# Mutating a nanobody against an Armatimonas LTXXQ motif protein

Our target was an LTXXQ motif family protein from Armatimonas, possibly just one domain of it.

Target sequence: MNALFFALCLLAPQQAPAVPTDTAKKALAVQEHIADLSLLQSLTPLKLTAPQIEKLLPILKKARERAVELNRQDDEALVGLTGEVAKARAQAIAEGTFPETIEKRIGETQRLAASRRLETTRKTVAEVLESLREILTPTQKDEIEQQSEKFFGGKRVPKEYGKEPSKAPKSVVQDLAISAYIERVLLFDRSITLLELIKAAASKSAN

Starting nanobody, numbered sequentially like the target: QVQLQESGGGLVQAGGSLRLSCAASGNTEGIYNMGWYRQAPGKEREFVAAILLPDRKHYADSVKGRFTISRDNAKNTVYLQMNSLKPEDTAVYYCASYNSNYWGQGTQVTVSS

This is the structural model for those sequences.
Amino acid sequence: MNALFFALCLLAPQQAPAVPTDTAKKALAVQEHIADLSLLQSLTPLKLTAPQIEKLLPILKKARERAVELNRQDDEALVGLTGEVAKARAQAIAEGTFPETIEKRIGETQRLAASRRLETTRKTVAEVLESLREILTPTQKDEIEQQSEKFFGGKRVPKEYGKEPSKAPKSVVQDLAISAYIERVLLFDRSITLLELIKAAASKSAN
Amino acid sequence: QVQLQESGGGLVQAGGSLRLSCAASGNTEGIYNMGWYRQAPGKEREFVAAILLPDRKHYADSVKGRFTISRDNAKNTVYLQMNSLKPEDTAVYYCASYNSNYWGQGTQVTVSS
Repeated sequence: MNALFFALCLLAPQQAPAVPTDTAKKALAVQEHIADLSLLQSLTPLKLTAPQIEKLLPILKKARERAVELNRQDDEALVGLTGEVAKARAQAIAEGTFPETIEKRIGETQRLAASRRLETTRKTVAEVLESLREILTPTQKDEIEQQSEKFFGGKRVPKEYGKEPSKAPKSVVQDLAISAYIERVLLFDRSITLLELIKAAASKSAN
Repeated sequence: QVQLQESGGGLVQAGGSLRLSCAASGNTEGIYNMGWYRQAPGKEREFVAAILLPDRKHYADSVKGRFTISRDNAKNTVYLQMNSLKPEDTAVYYCASYNSNYWGQGTQVTVSS
């Protein structure tokens, strides 16, 4: 069994199999709010002020637009394989054989998509990181470092340093922790929504 | 999973130069925070240099001004240019990916008098 064919199937998102019922729609809303609670456990201890959120939101929205464009490009690349995959599928069904070129074509498509996503992620995380360094207070950066333990299996640095984070300079450890926070907490549509709601609640609740 | 392959080590006279390479292969998602470490016989592994996003470079004091870290994102390769080498730079040099919890196998650098 060829790992390339399994890898292509795993790249495609699983589709919901049925039209949602009223109960299913309500269940999806609850699942979304449960996921929001997990994000809020990471967002609220940062104690971002309304001015900080106002500066951060445009940066995150631009980052999400790039993510949407990446998904569109990946979809276009997959659609571009339509004819070749259909022919290979028909041949395999009829003859039990596969065209010799199909593995290369699928693999090239997957490699290009992965490369495109890696390059865009590097650029996006870098831009958000530079902005966060300017926006965040030292205390907020310390909070992110504290949280990094749950991102790295209970350590303040990536798991490959799980025994001895002191071997890297402090500035390296802090940069790694902030990068992980961006990737695992900030770069989601739900985080943008939650930050907007946090800002709005702070304005209305101020006494 | 990621694999890291160091190359470019060897024997060189003091004052000479070497360029180490660390090529990443396999699943390279998130391979953009990289470091070099070294270990001399009988000593603990020590930090040499790191290249972090967006292109922030960090160096140990003992190598600052002599070593330069760089990368080629298209090749998923990180480089360590080592100039003005000294006998105390003799060690096995390892590259590491901070994101994927992997180390390379190491490459020997020997600096003779």

Every structure and every change in binding here was computed, and none was measured.

## 1. Position 99

We began in the nanobody's CDR3, with glutamine in place of Asn99, and by the model the mutant was about as likely to bind as the starting design, its parent. Asparagine had no steady partner, and the longer amide only grazed the target's Glu183. The parent stayed.

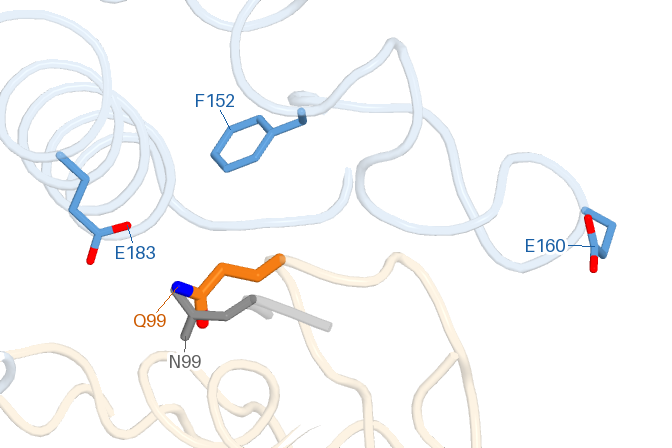
Glutamine in place of Asn99 near the target's Phe152, Glu160 and Glu183, with the old side chain gray, the new one orange and target residues blue. Only one of the repeated predictions is pictured each time, with dashes for its possible hydrogen bonds; the text counts only contacts that most of the models share.

## 2. Positions 54 and 98

With valine in place of Pro54 and methionine in place of Tyr98, the model judged binding less likely. In the parent, CDR2's proline rested against the target's Ala126 and Glu130, and CDR3's tyrosine against its Tyr161 and Leu176. The mutant could not be placed reliably, so we could neither read its contacts nor blame one mutation. Both were dropped.

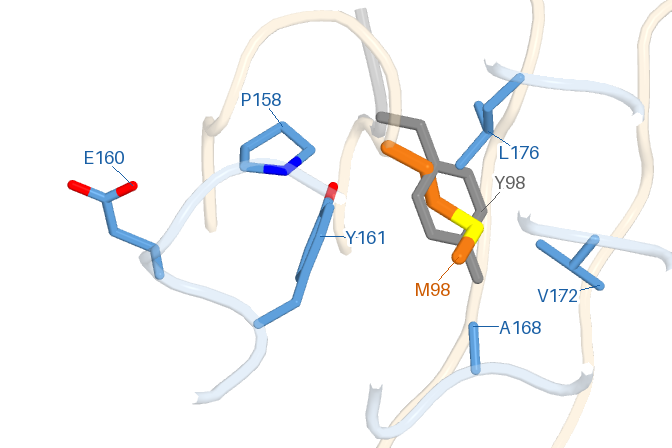
Methionine in place of Tyr98, with the target's Tyr161, Val172 and Leu176.

## 3. Positions 29 and 33

Next came CDR1, with phenylalanine in place of Glu29 and glutamine in place of Asn33. This mutant was less likely to bind, by the model, and was set aside. Glu29 had brushed the target's Leu118, while Asn33 lay against its Leu176. Perhaps the larger side chains fitted poorly, but the mutant's position was too uncertain to tell.

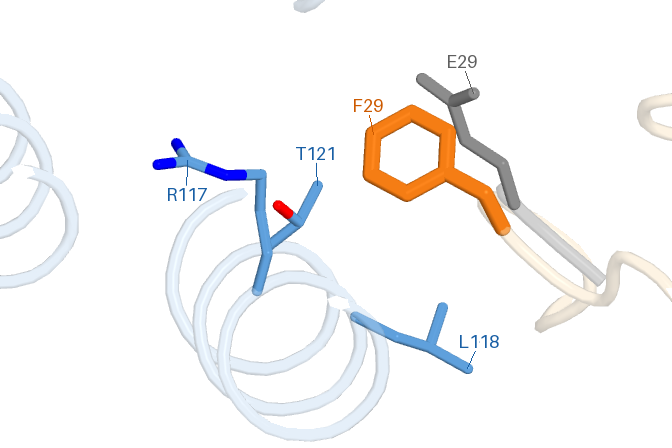
Phenylalanine in place of Glu29, with the target's Arg117, Leu118 and Thr121.

## 4. Positions 31 and 98

Valine in place of Ile31, together with asparagine in place of Tyr98, lowered the predicted chance of binding. Ile31, in CDR1, had only skimmed the target's Leu118 and Arg122. A small polar amide seemed a poor substitute for Tyr98's ring against target Tyr161 and Leu176, although no trustworthy complex emerged to confirm that. We kept the parent.

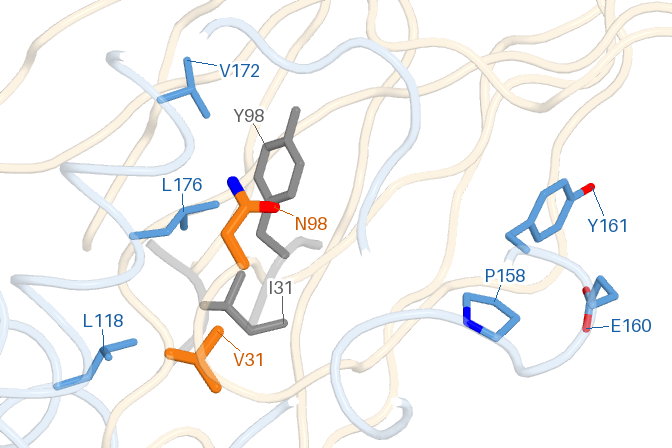
Valine in place of Ile31 and asparagine in place of Tyr98, with the target's Leu118, Tyr161 and Leu176.

## 5. Positions 52 and 53

In CDR2, isoleucine in place of Leu52 and proline in place of Leu53 gave a mutant the model found less likely to bind. The leucines had bridged two target helices, Leu52 meeting Val172 and Asp175, and Leu53 meeting Arg122, Val125 and Ala126. Proline restricts the backbone and may have distorted the loop, but the binding arrangement was unresolved. Neither mutation was kept.

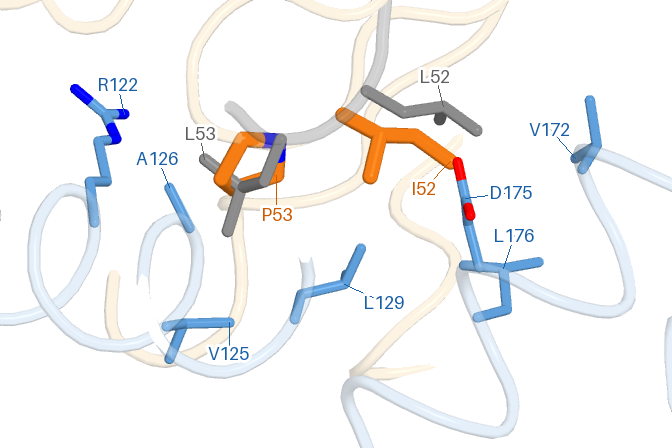
Isoleucine in place of Leu52 and proline in place of Leu53, with the target's Arg122, Val125, Val172 and Asp175.

## 6. Positions 52 and 100

What about lysine in place of Leu52 and aspartate in place of Ser100? Binding became less likely, by the model, and the parent stood. CDR3's Ser100 had no regular contact to lose. Lysine might have paired with the target's Asp175, but it also brought a charge beside hydrophobic Val172. That cost was only an inference, since the mutant had no dependable placement.

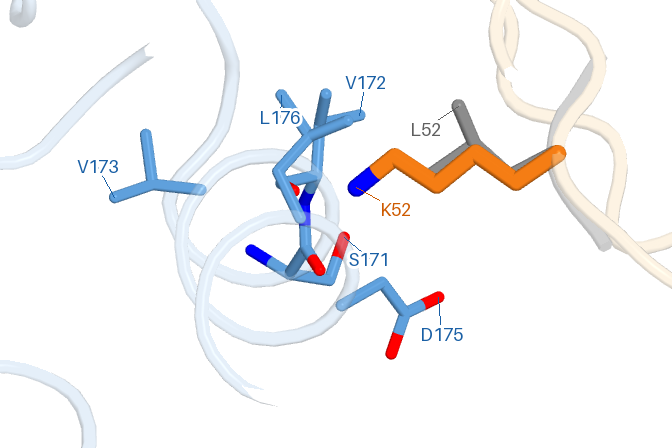
Lysine in place of Leu52, laid onto the parent's pose, with the target's Val172, Asp175 and Leu176.

## 7. Position 58

Valine in place of His58, alone, made the nanobody less likely to bind in the prediction. This CDR2 histidine had hydrogen-bonded to the target's Ser171 and nestled against Ser171 and Val172. Valine is shorter and its side chain cannot hydrogen-bond, a plausible explanation even though the new complex was uncertain. Histidine stayed.

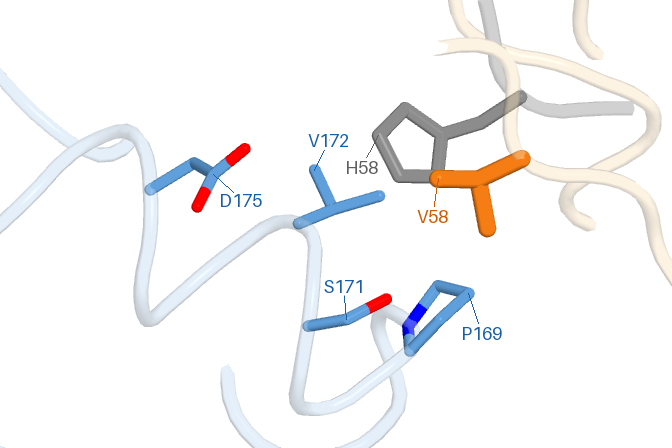
Valine in place of His58, with the target's Ser171, Val172 and Asp175.

## 8. Positions 28 and 98

Glycine in place of Thr28, with methionine in place of Tyr98, left the modelled likelihood of binding essentially unchanged, so the parent remained. CDR1 gave up a faint touch on the target's Leu118, while methionine preserved the contacts with target Tyr161 and Leu176. A sizeable nonpolar chain could apparently replace the ring, which cast suspicion on the valine in mutant 2.

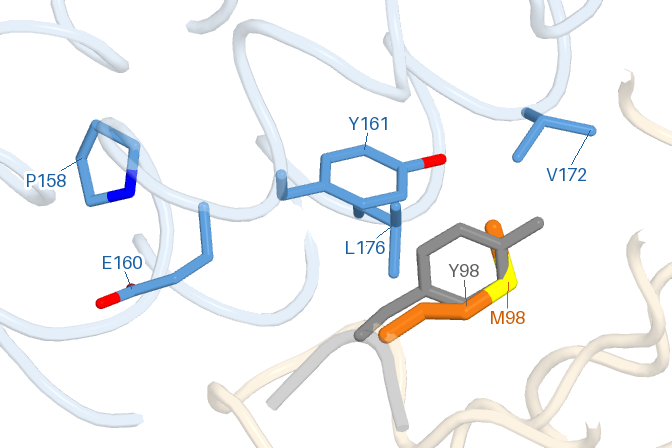
Methionine in place of Tyr98, with the target's Pro158, Tyr161 and Leu176.

## 9. Position 32

With tryptophan in place of Tyr32, the nanobody was more likely to bind, by the model. The CDR1 tyrosine had leaned on the target's Leu118 and Arg122 and hydrogen-bonded to its Glu183. Tryptophan lost that bond but added Thr121 to the other two contacts. Broader coverage of the helix seemed to outweigh the polar interaction, and this mutant became the parent.

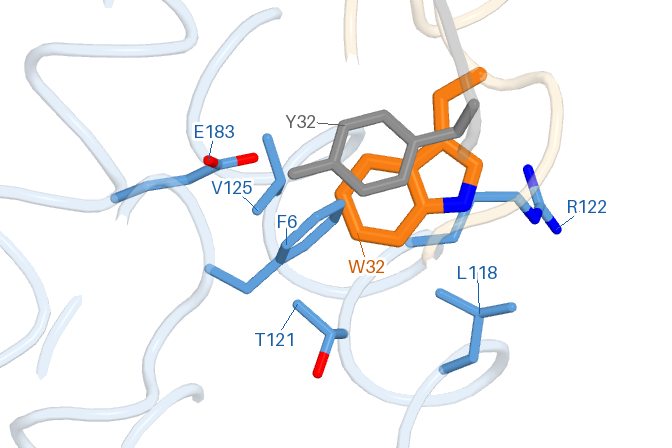
Tryptophan in place of Tyr32, with the target's Leu118, Thr121, Arg122 and Glu183.

## 10. Positions 53 and 58

Aspartate in place of Leu53 and asparagine in place of His58 made predicted binding far less likely. In this parent, Leu53 lay against the target's Arg122 and Val125, and His58 hydrogen-bonded to its Ser171 and Asp175. Aspartate probably suited the hydrophobic valine badly, and asparagine may have lacked histidine's reach. No reliable structure separated those explanations, and both mutations were discarded.

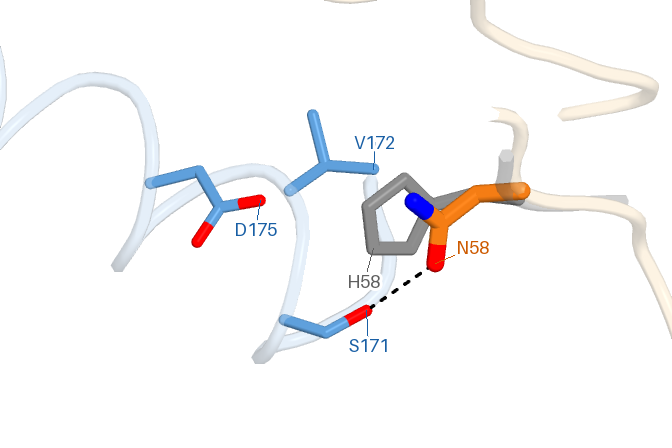
Asparagine in place of His58, with the target's Ser171, Val172 and Asp175.

## 11. Positions 54 and 101

Then came glycine in place of Pro54 and glycine in place of Asn101, and the model rated this mutant more likely to bind. Yet both positions lost contact. Gly54 merely grazed the target's Ala126, and CDR3's Gly101 traded packing and a backbone hydrogen bond with target Tyr161 for light touches on Glu160 and Tyr161.

The nanobody shifted, however, and its Arg56 reached the target's Leu129. Added flexibility may have let it settle differently, though neither glycine could be credited alone. Both entered the parent.

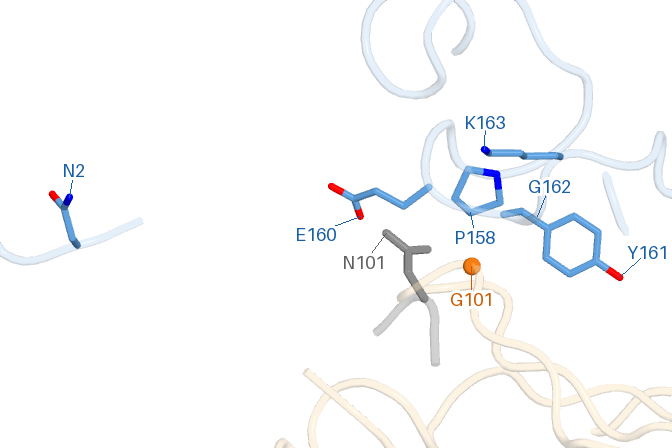
Glycine in place of Asn101, with the target's Pro158, Glu160 and Tyr161.

## 12. Positions 29 and 53

The computed chance of binding rose with arginine in place of Glu29 and isoleucine in place of Leu53. Arginine kept the contact glutamate now had with the target's Leu118 and added a salt bridge to its Glu183. Isoleucine retained leucine's target partners, Arg122, Val125 and Ala126. The charge reversal was the more obvious explanation, but was never tested alone. We carried both forward.

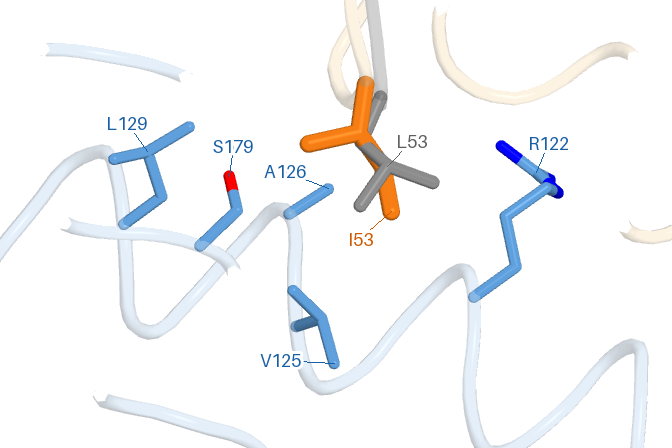
Isoleucine in place of Leu53, with the target's Arg122, Val125 and Ala126.

## 13. Position 100

Threonine in place of Ser100 was neither clearly more nor less likely to bind, by the model. Serine had just brushed the target's Arg156, and threonine found no lasting partner, suggesting that little depended on this touch. The parent was retained.

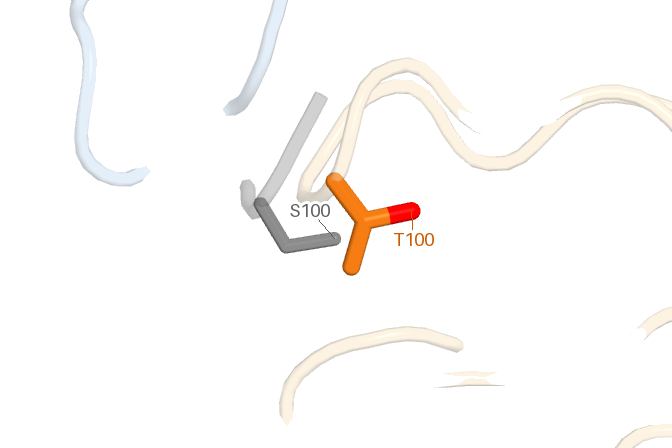
Threonine in place of Ser100, with no target residue close enough to draw.

## 14. Positions 30 and 99

Alanine in place of Gly30 and aspartate in place of Asn99 yielded a mutant predicted to be more likely to bind. Neither position, in CDR1 and CDR3 respectively, steadily contacted the target before or after. Elsewhere, the nanobody's Asn27 came to rest against target Leu118. An effect on loop shape was possible, but the mutated residues' own contacts did not explain the gain. This became the parent.

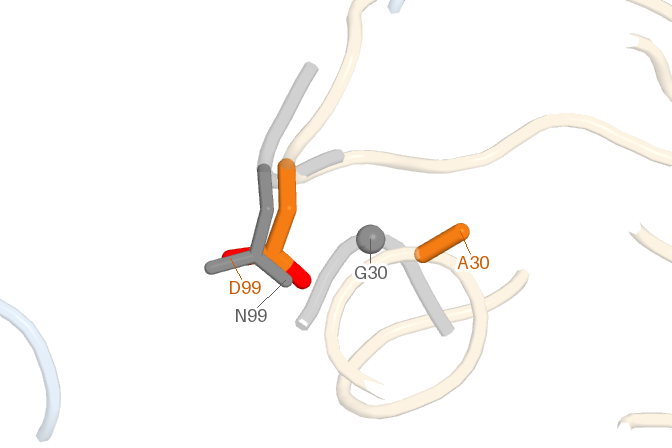
Alanine in place of Gly30 and aspartate in place of Asn99, with no target residue close enough to draw.

## 15. Positions 101 and 102

For serine in place of Gly101 and phenylalanine in place of Tyr102, the model saw about the same chance of binding. Position 101 exchanged glancing contacts with the target's Pro158 and Lys159 for equally light ones with Glu160 and Tyr161, and position 102 lost its touch on Pro158. This stretch of CDR3 seemed peripheral, and the parent stayed.

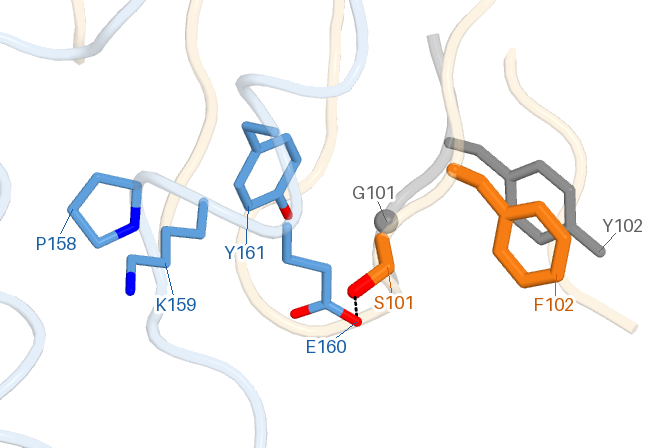
Serine in place of Gly101 and phenylalanine in place of Tyr102, with the target's Pro158, Lys159, Glu160 and Tyr161.

## 16. Positions 32 and 53

Tyrosine in place of Trp32, with methionine in place of Ile53, was far less likely to bind, by the model. Tyrosine kept the target's Arg122 and hydrogen-bonded to the backbone of Leu118, but lost the packing against Leu118 and Thr121. Methionine held target Arg122 and Val125 but not Ala126, and the nanobody's Asn27 left Leu118. Thinner coverage of this helix was the probable cause, in keeping with mutant 9. Both mutations were rejected.

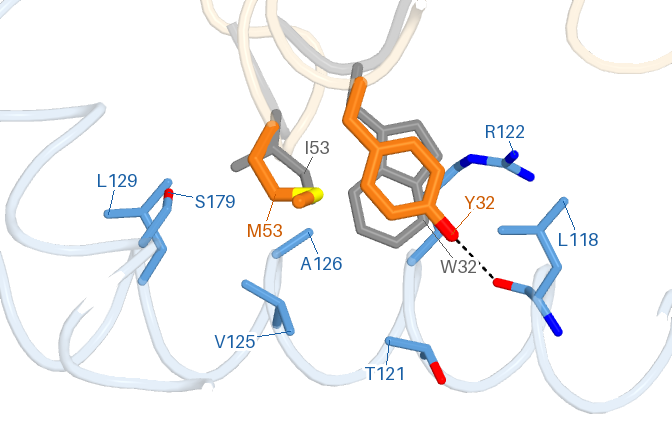
Tyrosine in place of Trp32 and methionine in place of Ile53, with the target's Leu118, Thr121, Arg122, Val125 and Ala126.

## What the predictions favored

The best design was mutant 14, carrying Arg29, Ala30, Trp32, Ile53, Gly54, Asp99 and Gly101. By the model, it was far more likely to bind than the starting nanobody, and its interface was predicted with confidence.

Final sequence: QVQLQESGGGLVQAGGSLRLSCAASGNTRAIWNMGWYRQAPGKEREFVAAILIGDRKHYADSVKGRFTISRDNAKNTVYLQMNSLKPEDTAVYYCASYDSGYWGQGTQVTVSS

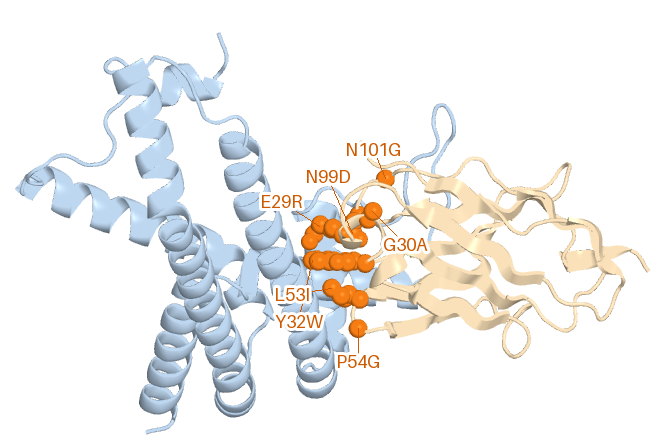
The whole final complex, with the target pale blue, the nanobody pale orange and side chains that differ from the start as orange spheres.

So what did this target want? Along its helix from Leu118 to Ala126, the predictions favored broad nonpolar coverage: tryptophan at nanobody position 32 and a branched hydrophobic residue, isoleucine or leucine, at 53.

Around the target's Val172 and Leu176, they favored the nanobody's Leu52, Asn33 and a substantial, largely nonpolar side chain at 98. Polar contacts complemented this packing. The nanobody's His58 bonded to target Ser171 and Asp175, its Arg56 paired with Asp175 despite the nearby target Arg133, and its Arg29 paired with Glu183. Glycines at 54 and 101 were favored as a pair, while CDR3 positions 99 to 102 tolerated modest changes.

The clearest things to avoid were replacing His58 with valine and returning position 32 to tyrosine. On the weaker evidence of paired mutations, the predictions also argued against charge at 52 or 53, proline or methionine at 53, valine at 54 and a small polar residue at 98.